Biochemist: The target is an S-protein homolog from rosids, with this sequence: MTTRSLWFLTMFLLVLSRCEGWMFPKTQTVNVTNVLGLDLTVHCKSKDDDLGVKLLHHNGYFTFRFKPNFVDNTLFYCSFAWKNNFHWFDIYSVQRDDDKCDDNYCSWIVQPLGPCMWNKDKKIFNDCFPWNKA

The starting minibinder is: MKKRYRLMEEANINGIDIEVFYAESSDYEYLEELLFKLIEDGGFVEVRFDEETQIYFPVKKDGILVLFYIIEV

Computed backbone of the complex, before any changes:
């Protein structure tokens, strides 16, 4: 192995390490908090994974962390059930959420008419969405 | 003066880190009852308990390990 070959390998490895955080997707965190005042059942899934059924009391929360896949356009969707209510919502979508989350932290509160996301600019939960149509 | 506790769940499913906050209370025994109910209702095939850490490790049918614990806050 020549000194030039070693130098190129060393410089290549240094460039890769410095660019890795800039070129590869960062870990995203999604938080879902129940503010309904009663028990909420949440069941989240993606194409490949079932995150399980979670029974949340008032102020209970469910958090999950993952690295998005831009090739498959990472999507997490959840069912939300309480009393006589049953709803669907896409809790994380690369297309919708790519620059909306606060430092890769996507925070939601669950309200009767739909969930609301934390607005990073206004520092309140005012980005509200209707439930998916049945 | 009363200590408060939180009932928590953690798991890793295919590299996805999961955390659940279920309840906070000063009543430790209430949280234990809730923990056992979550385990009973969760469809686990085995439950392990670590005496040193006081953590319950229910195991799903596919071998995924889930951690349930009560922590002082």
């Amino acid at each position: 192995m020549t000194t030039r070959s070693l130098w190129f390998l060393t410089m290549f490895l240094l460039v890769l390490s410095r660019c890795e955080g800039w070129m590869f997707p960062k870990t995203q965190t999604v938080n879902v908090t129940n503010v309904l005042g009663l028990d909420l059942t949440v069941h989240c899934k993606s194409k490949d994974d079932d995150l399980g059924v979670k029974l949340l009391h008032h102020n209970g929360y469910f958090t999950f962390r993952f690295k998005p896949n831009f090739v498959d356009n990472t999507l997490f969707y959840c069912s939300f059930a309480w009393k006589n209510n049953f709803h669907w919502f896409d809790i994380y979508s690369v297309q919708r959420d790519d620059d909306k989350c606060d430092d890769n932290y996507c925070s939601w509160i669950v309200q009767p008419l739909g969930p609301c996301m934390w607005n990073k600019d206004k520092k309140i939960f005012n980005d509200c969405f209707p439930w998916n149509k049945a | 003066m009363k200590k408060r506790y939180r009932l928590m769940e953690e798991a890793n499913i295919n590299g996805i880190d999961i955390e659940v906050f279920y309840a906070e209370s000063s009543d430790y025994e209430y949280l234990e009852e809730l923990l056992f109910k979550l385990i009973e209702d969760g469809g686990f095939v085995e439950v392990r308990f670590d005496e040193e850490t006081q953590i319950y490790f229910p195991v799903k049918k596919d071998g995924i390990l889930v951690l349930f614990y009560i922590i002082e806050v």

Every structure and binding outcome we discuss is a computational prediction, not a measurement.

What does F36N, in the binder's first helix, do?

Structural biologist: The modelled interaction stays about the same. Neither phenylalanine nor asparagine keeps up a contact with the target here. Elsewhere, the salt bridge to target R65 passes from binder D17 to E19. The starting sequence remains our working design.

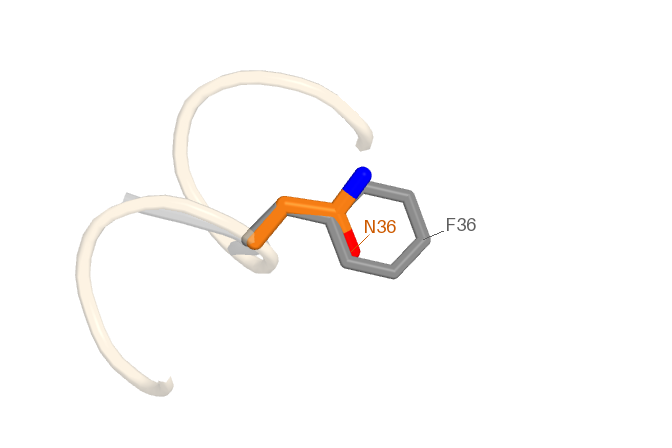
F36N, with no target residue near enough to draw; close-ups show the old side chain in gray, the new one in orange and any target residues in blue. Throughout, dashed lines are the polar contacts of just the one model drawn; the description keeps to bonds found in a majority of the models.

Biochemist: And E9W, on the binder's first strand?

Structural biologist: That makes the modelled interaction much weaker. The glutamate forms a salt bridge with target K54, which a bulky, neutral tryptophan cannot do. The variant has no reliably predicted placement on the target, so I can't say what the tryptophan touches.

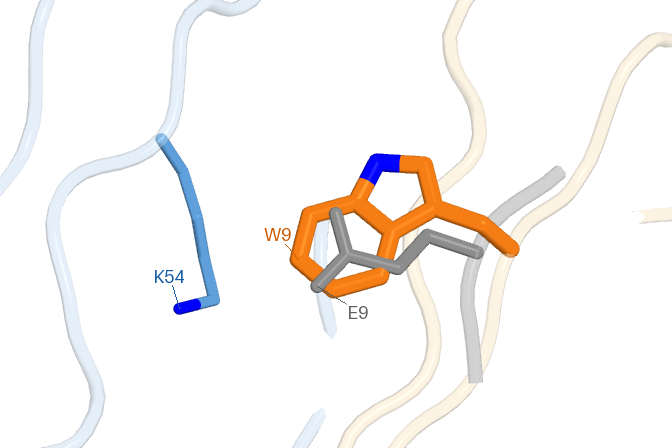
E9W, shown with target K54.

Biochemist: What about E9Y at the same position?

Structural biologist: Again the modelled interaction is far weaker. Tyrosine does reach target K54, but with a hydrogen bond in place of the salt bridge. A neutral partner seems a poor substitute for an opposite charge, though the ring's bulk may also matter.

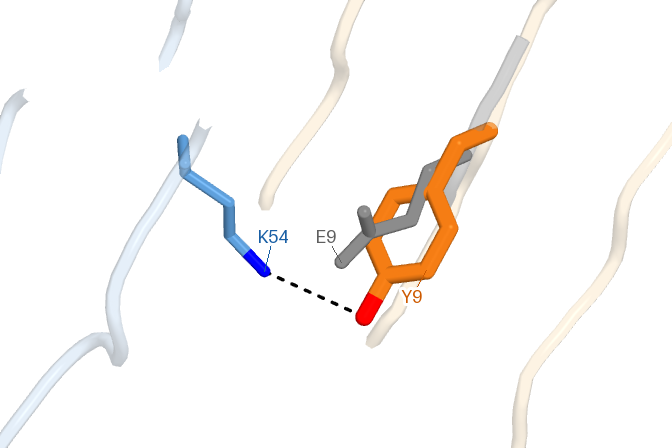
E9Y, shown with target K54.

Biochemist: On the binder's second strand, how does D17Y fare?

Structural biologist: There is little change in the modelled interaction. The backbone hydrogen bond to target R65 survives, and the ring lies against that arginine where the aspartate made a salt bridge. Binder N14 and E19 each lose a contact, but the position appears tolerant, perhaps because backbone pairing needs no particular side chain.

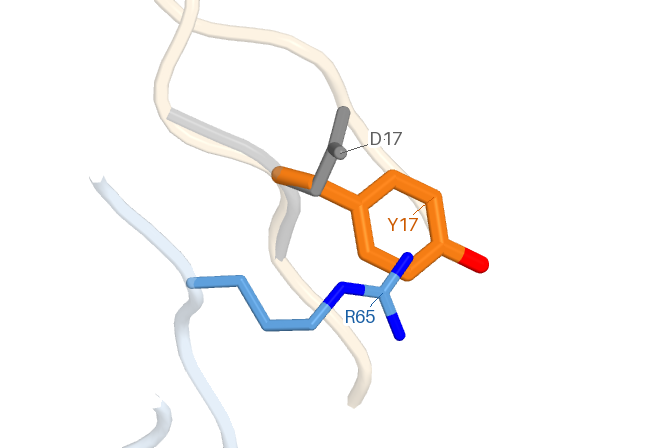
D17Y beside target R65.

Biochemist: What happens with I13L, in the first strand?

Structural biologist: The modelled interaction holds level. Leucine rests against target L51 as isoleucine does, suggesting that either hydrophobic shape serves. Binder D17 loses its salt bridge and N14 its packing against target D49, at no evident cost.

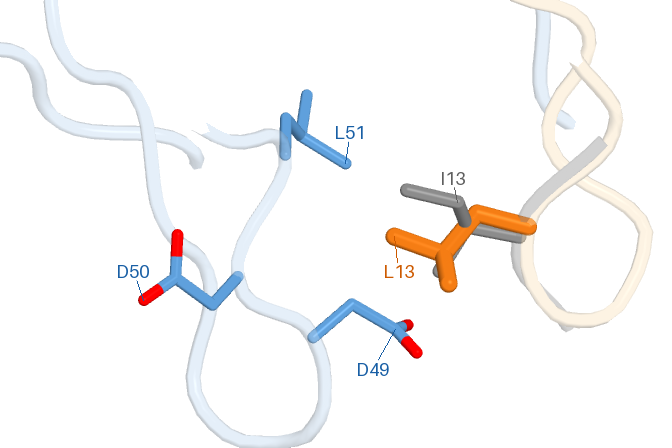
I13L with target D49, D50 and L51.

Biochemist: And A23N, along the second strand?

Structural biologist: It leaves the modelled interaction much as it was. Alanine only grazes target H57, whereas the longer asparagine settles against it. That closer contact, accompanied by loss of the binder's D17 salt bridge, brings no net gain.

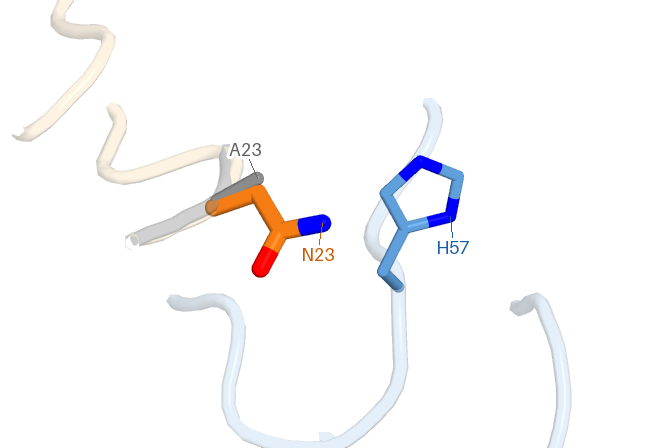
A23N beside target H57.

Biochemist: E19D shortens an acidic side chain on that strand. What follows?

Structural biologist: The modelled interaction is essentially unchanged. Aspartate keeps the backbone hydrogen bond with target T63, gives up the hydrogen bond to target Y61, and takes over from binder D17 in bridging to target R65. Binder V20 also slips off target F62. These exchanges seem to roughly cancel.

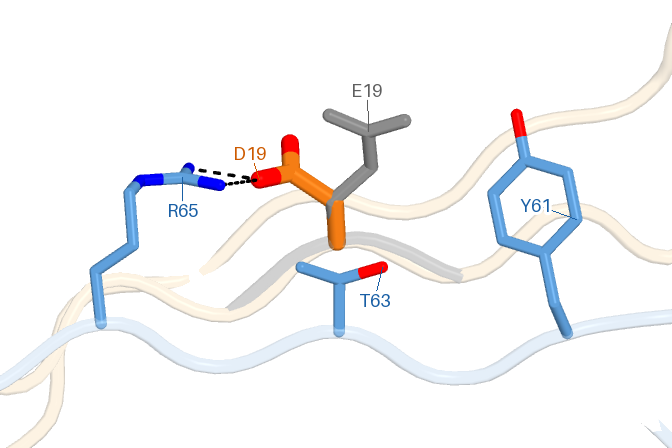
E19D with target Y61, T63 and R65.

Biochemist: How about E9Q, which keeps the size but removes the charge?

Structural biologist: The modelled interaction weakens sharply. Glutamine hardly meets target K54, and binder I18 and E19 lose contacts with target F62 and Y61, respectively. Bulk cannot explain this one. Since tryptophan, tyrosine and glutamine all lack the negative charge, the lost salt bridge is the likeliest common cause.

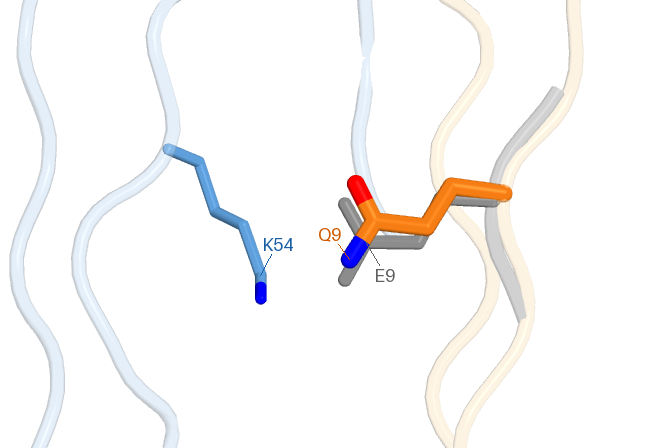
E9Q, shown with target K54.

Biochemist: And removing the charge at binder position 19, with E19T?

Structural biologist: No real change in the modelled interaction. Threonine retains the backbone bond to target T63 and hydrogen-bonds to target R65 instead of Y61. As with aspartate, the binder's D17 salt bridge and V20 contact with target F62 disappear. Backbone pairing is what all three residues share, so it probably matters more than charge here.

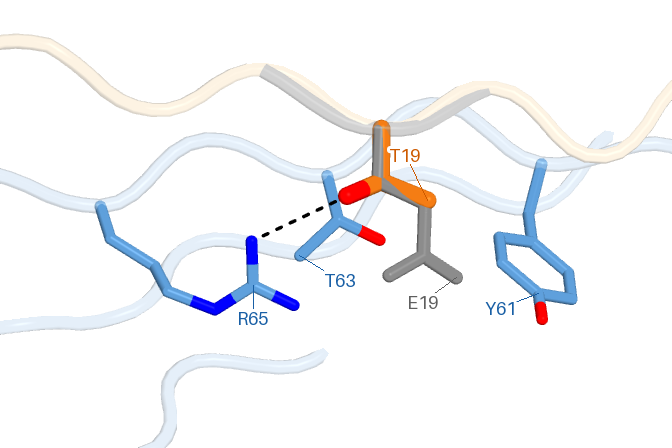
E19T with target Y61, T63 and R65.

Biochemist: What does the neighbouring mutation I18E do?

Structural biologist: The modelled interaction gets weaker. Glutamate still lies against target L51 and F62 and even adds a salt bridge to target K54, while binder N14, D17 and V20 lose contacts. Stripping water from a charged group in a hydrophobic patch is costly, and that may outweigh the new bridge.

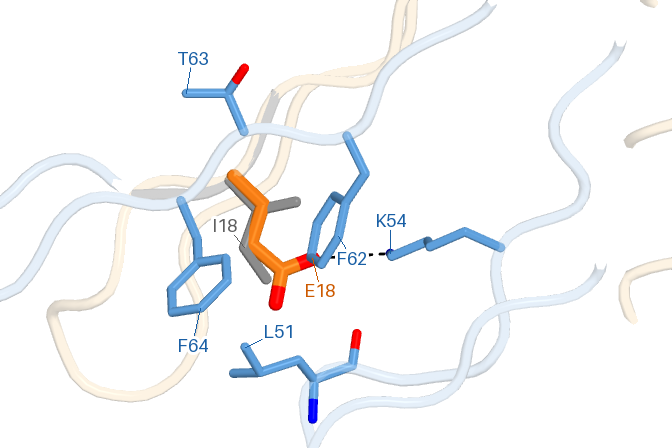
I18E among target L51, K54, F62, T63 and F64.

Biochemist: And I18V?

Structural biologist: With valine, the modelled interaction is about as strong as the working design's. The shorter side chain keeps touching target F62 but no longer reaches L51. A few neighbouring contacts shift or drop away too, so the site apparently accepts a smaller uncharged residue.

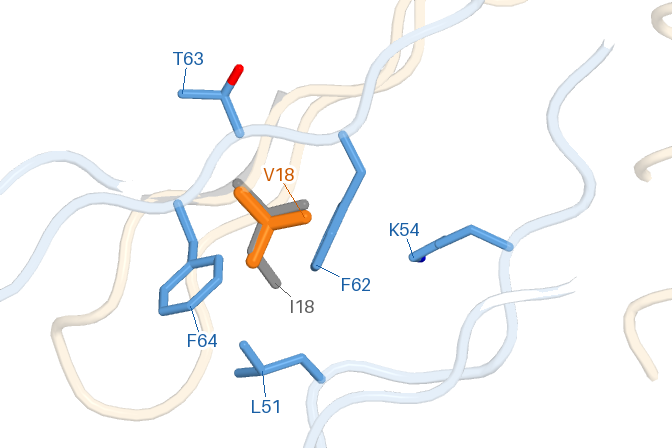
I18V among target L51, K54, F62, T63 and F64.

Biochemist: K37E reverses a charge in the binder's first helix. What is the result?

Structural biologist: The modelled interaction scarcely moves. Neither residue has a lasting contact with the target, and the other contacts stay as they are, which fits a position outside the interface.

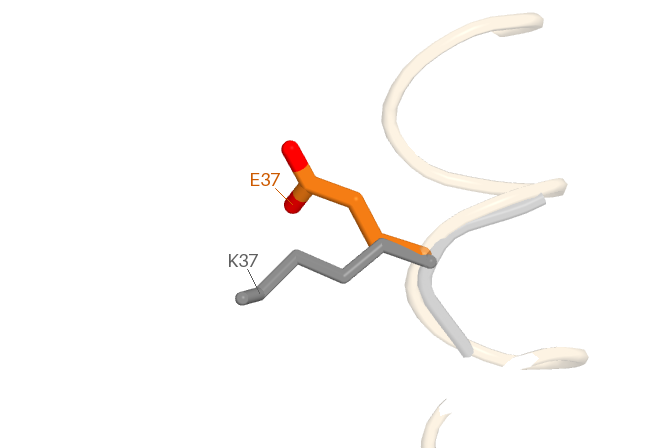
K37E, with no target residue near enough to draw.

Biochemist: Back on the second strand, what about F21Y?

Structural biologist: That gives a comparable modelled interaction. Phenylalanine lies across target N59, G60 and Y61. Tyrosine keeps the latter two contacts and the backbone bond to Y61, but loses N59, while binder N14 stops packing against target D49. The added hydroxyl offers no apparent benefit.

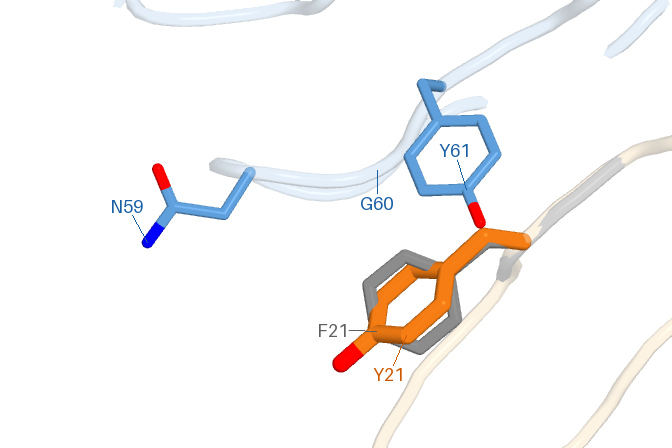
F21Y with target N59, G60 and Y61.

Biochemist: How does the A23S variant compare?

Structural biologist: Its modelled interaction is about the same. Serine, like alanine, only brushes target H57, and no other contact changes. No mutation so far is carried forward, so the working design is still the starting sequence.

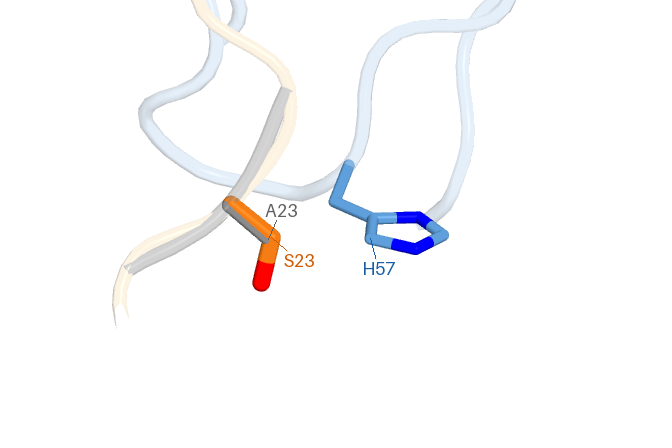
A23S beside target H57, with the old binder superimposed on the new pose.

Biochemist: What about F21M, exchanging the ring for a flexible chain?

Structural biologist: The modelled interaction gets stronger. Methionine keeps the backbone bond and packing with target Y61 while letting go of N59 and G60. The gains come next door: binder Y22 now rests against target K54 and forms a backbone hydrogen bond with target H57, and binder A23 closes in on H57 too. The binder's D17 salt bridge is lost. Plausibly, the flexible side chain lets this end of the strand sit closer. F21M joins the working design.

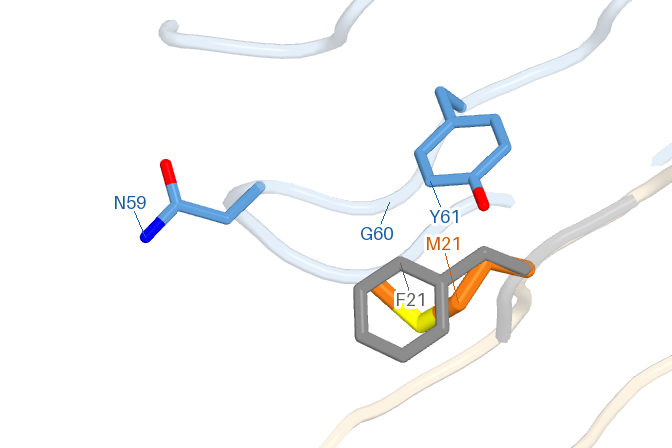
F21M with target N59, G60 and Y61.

Biochemist: On that background, what does I16A do, early in the second strand?

Structural biologist: It weakens the modelled interaction. Isoleucine nestles among target D49, L51, F64 and F76, whereas alanine only skims target L51 and R65. A lone methyl group probably leaves this largely hydrophobic site underfilled, and the working design keeps I16.

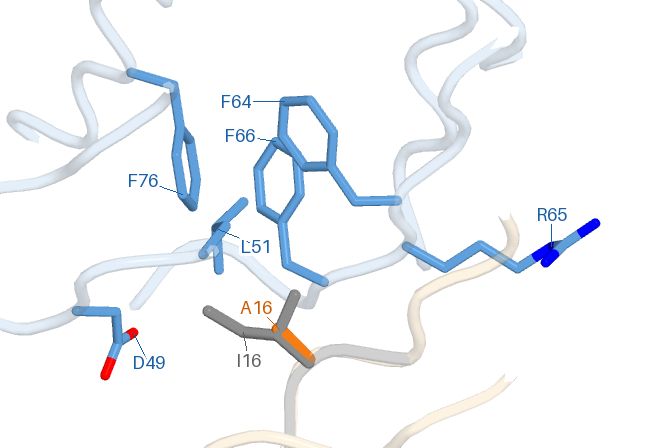
I16A among target D49, L51, F64, R65, F66 and F76.

Biochemist: And I18T, two residues along?

Structural biologist: The modelled interaction holds steady. Like valine, threonine touches target F62 but not L51, and binder Y22 comes away from target K54. Taken with valine and glutamate, this suggests that the position tolerates a smaller, even mildly polar, branched residue more readily than a negative charge. Isoleucine stays.

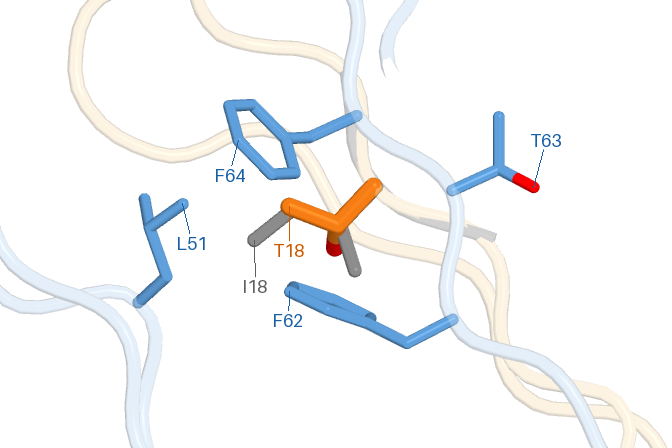
I18T among target L51, F62, T63 and F64.

Biochemist: What happens with M21I?

Structural biologist: The modelled interaction becomes much weaker. Isoleucine keeps both the backbone bond and the packing with target Y61, and only binder E19's hydrogen bond to Y61 goes. Other variants lose that bond harmlessly, so the contacts don't explain the drop. Branching next to the backbone might fit poorly here, unlike methionine, phenylalanine or tyrosine, but that is conjecture.

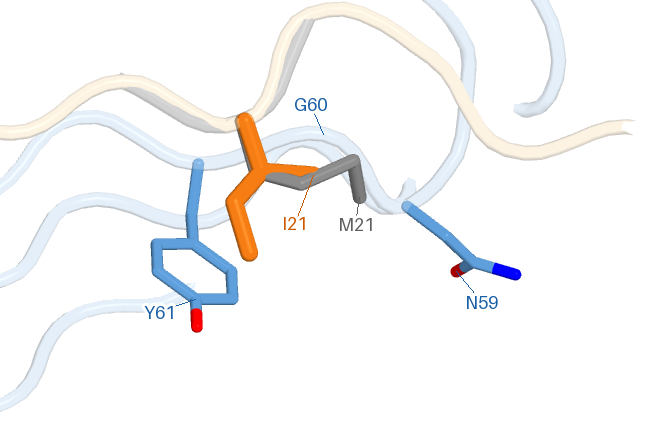
M21I with target N59, G60 and Y61.

Biochemist: And K60R, on the binder's fourth strand?

Structural biologist: This mutation strengthens the modelled interaction. Lysine has no persistent target contact, but arginine hydrogen-bonds to the backbone of target D50. Binder I18 also gains contact with target F64, and binder Y30 with target H57. Both residues are positive, so arginine's longer reach and broader hydrogen-bonding group probably make the difference. The working design takes up K60R.

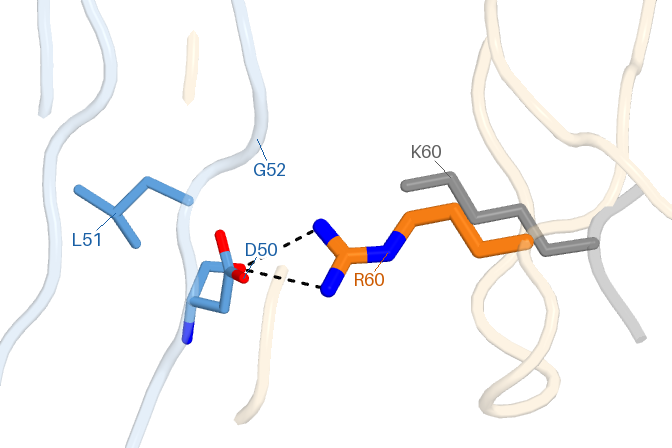
Binder mutation K60R with target D50, L51 and G52.

Biochemist: Which design comes out best overall?

Structural biologist: The one carrying F21M and K60R, whose modelled interaction is much stronger than the starting design's. Its sequence is: MKKRYRLMEEANINGIDIEVMYAESSDYEYLEELLFKLIEDGGFVEVRFDEETQIYFPVRKDGILVLFYIIEV

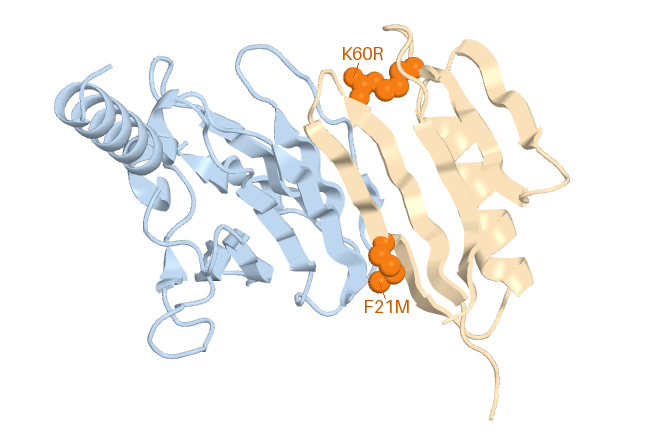
The whole final complex, with the target in pale blue, the binder in pale orange and side chains that differ from the start as orange spheres.

Biochemist: So what does this target want from a binder?

Structural biologist: The predictions favor a strand that pairs with the target's own backbone. In the confidently modelled final interface, binder positions 17, 19, 21 and 22 make backbone hydrogen bonds with target R65, T63, Y61 and H57, respectively. The side chains at 17 and 19 have some freedom, and a salt bridge to target R65 looks dispensable.

Beside that pairing, binder I13, I16 and I18 cover a hydrophobic patch made of target L51, F62, F64 and F76. The predictions favor a substantial hydrophobic residue at 16, isoleucine or leucine at 13, and an uncharged branched residue at 18. They also favor glutamate at binder position 9 to meet target K54, methionine at 21 against target Y61, and arginine at 60 to reach the backbone of target D50.

Biochemist: And what should a designer avoid?

Structural biologist: In the binder, the largest predicted losses come from neutralizing position 9 or putting isoleucine at 21. Alanine at 16 and glutamate at 18 are disfavored too, the latter despite its extra salt bridge.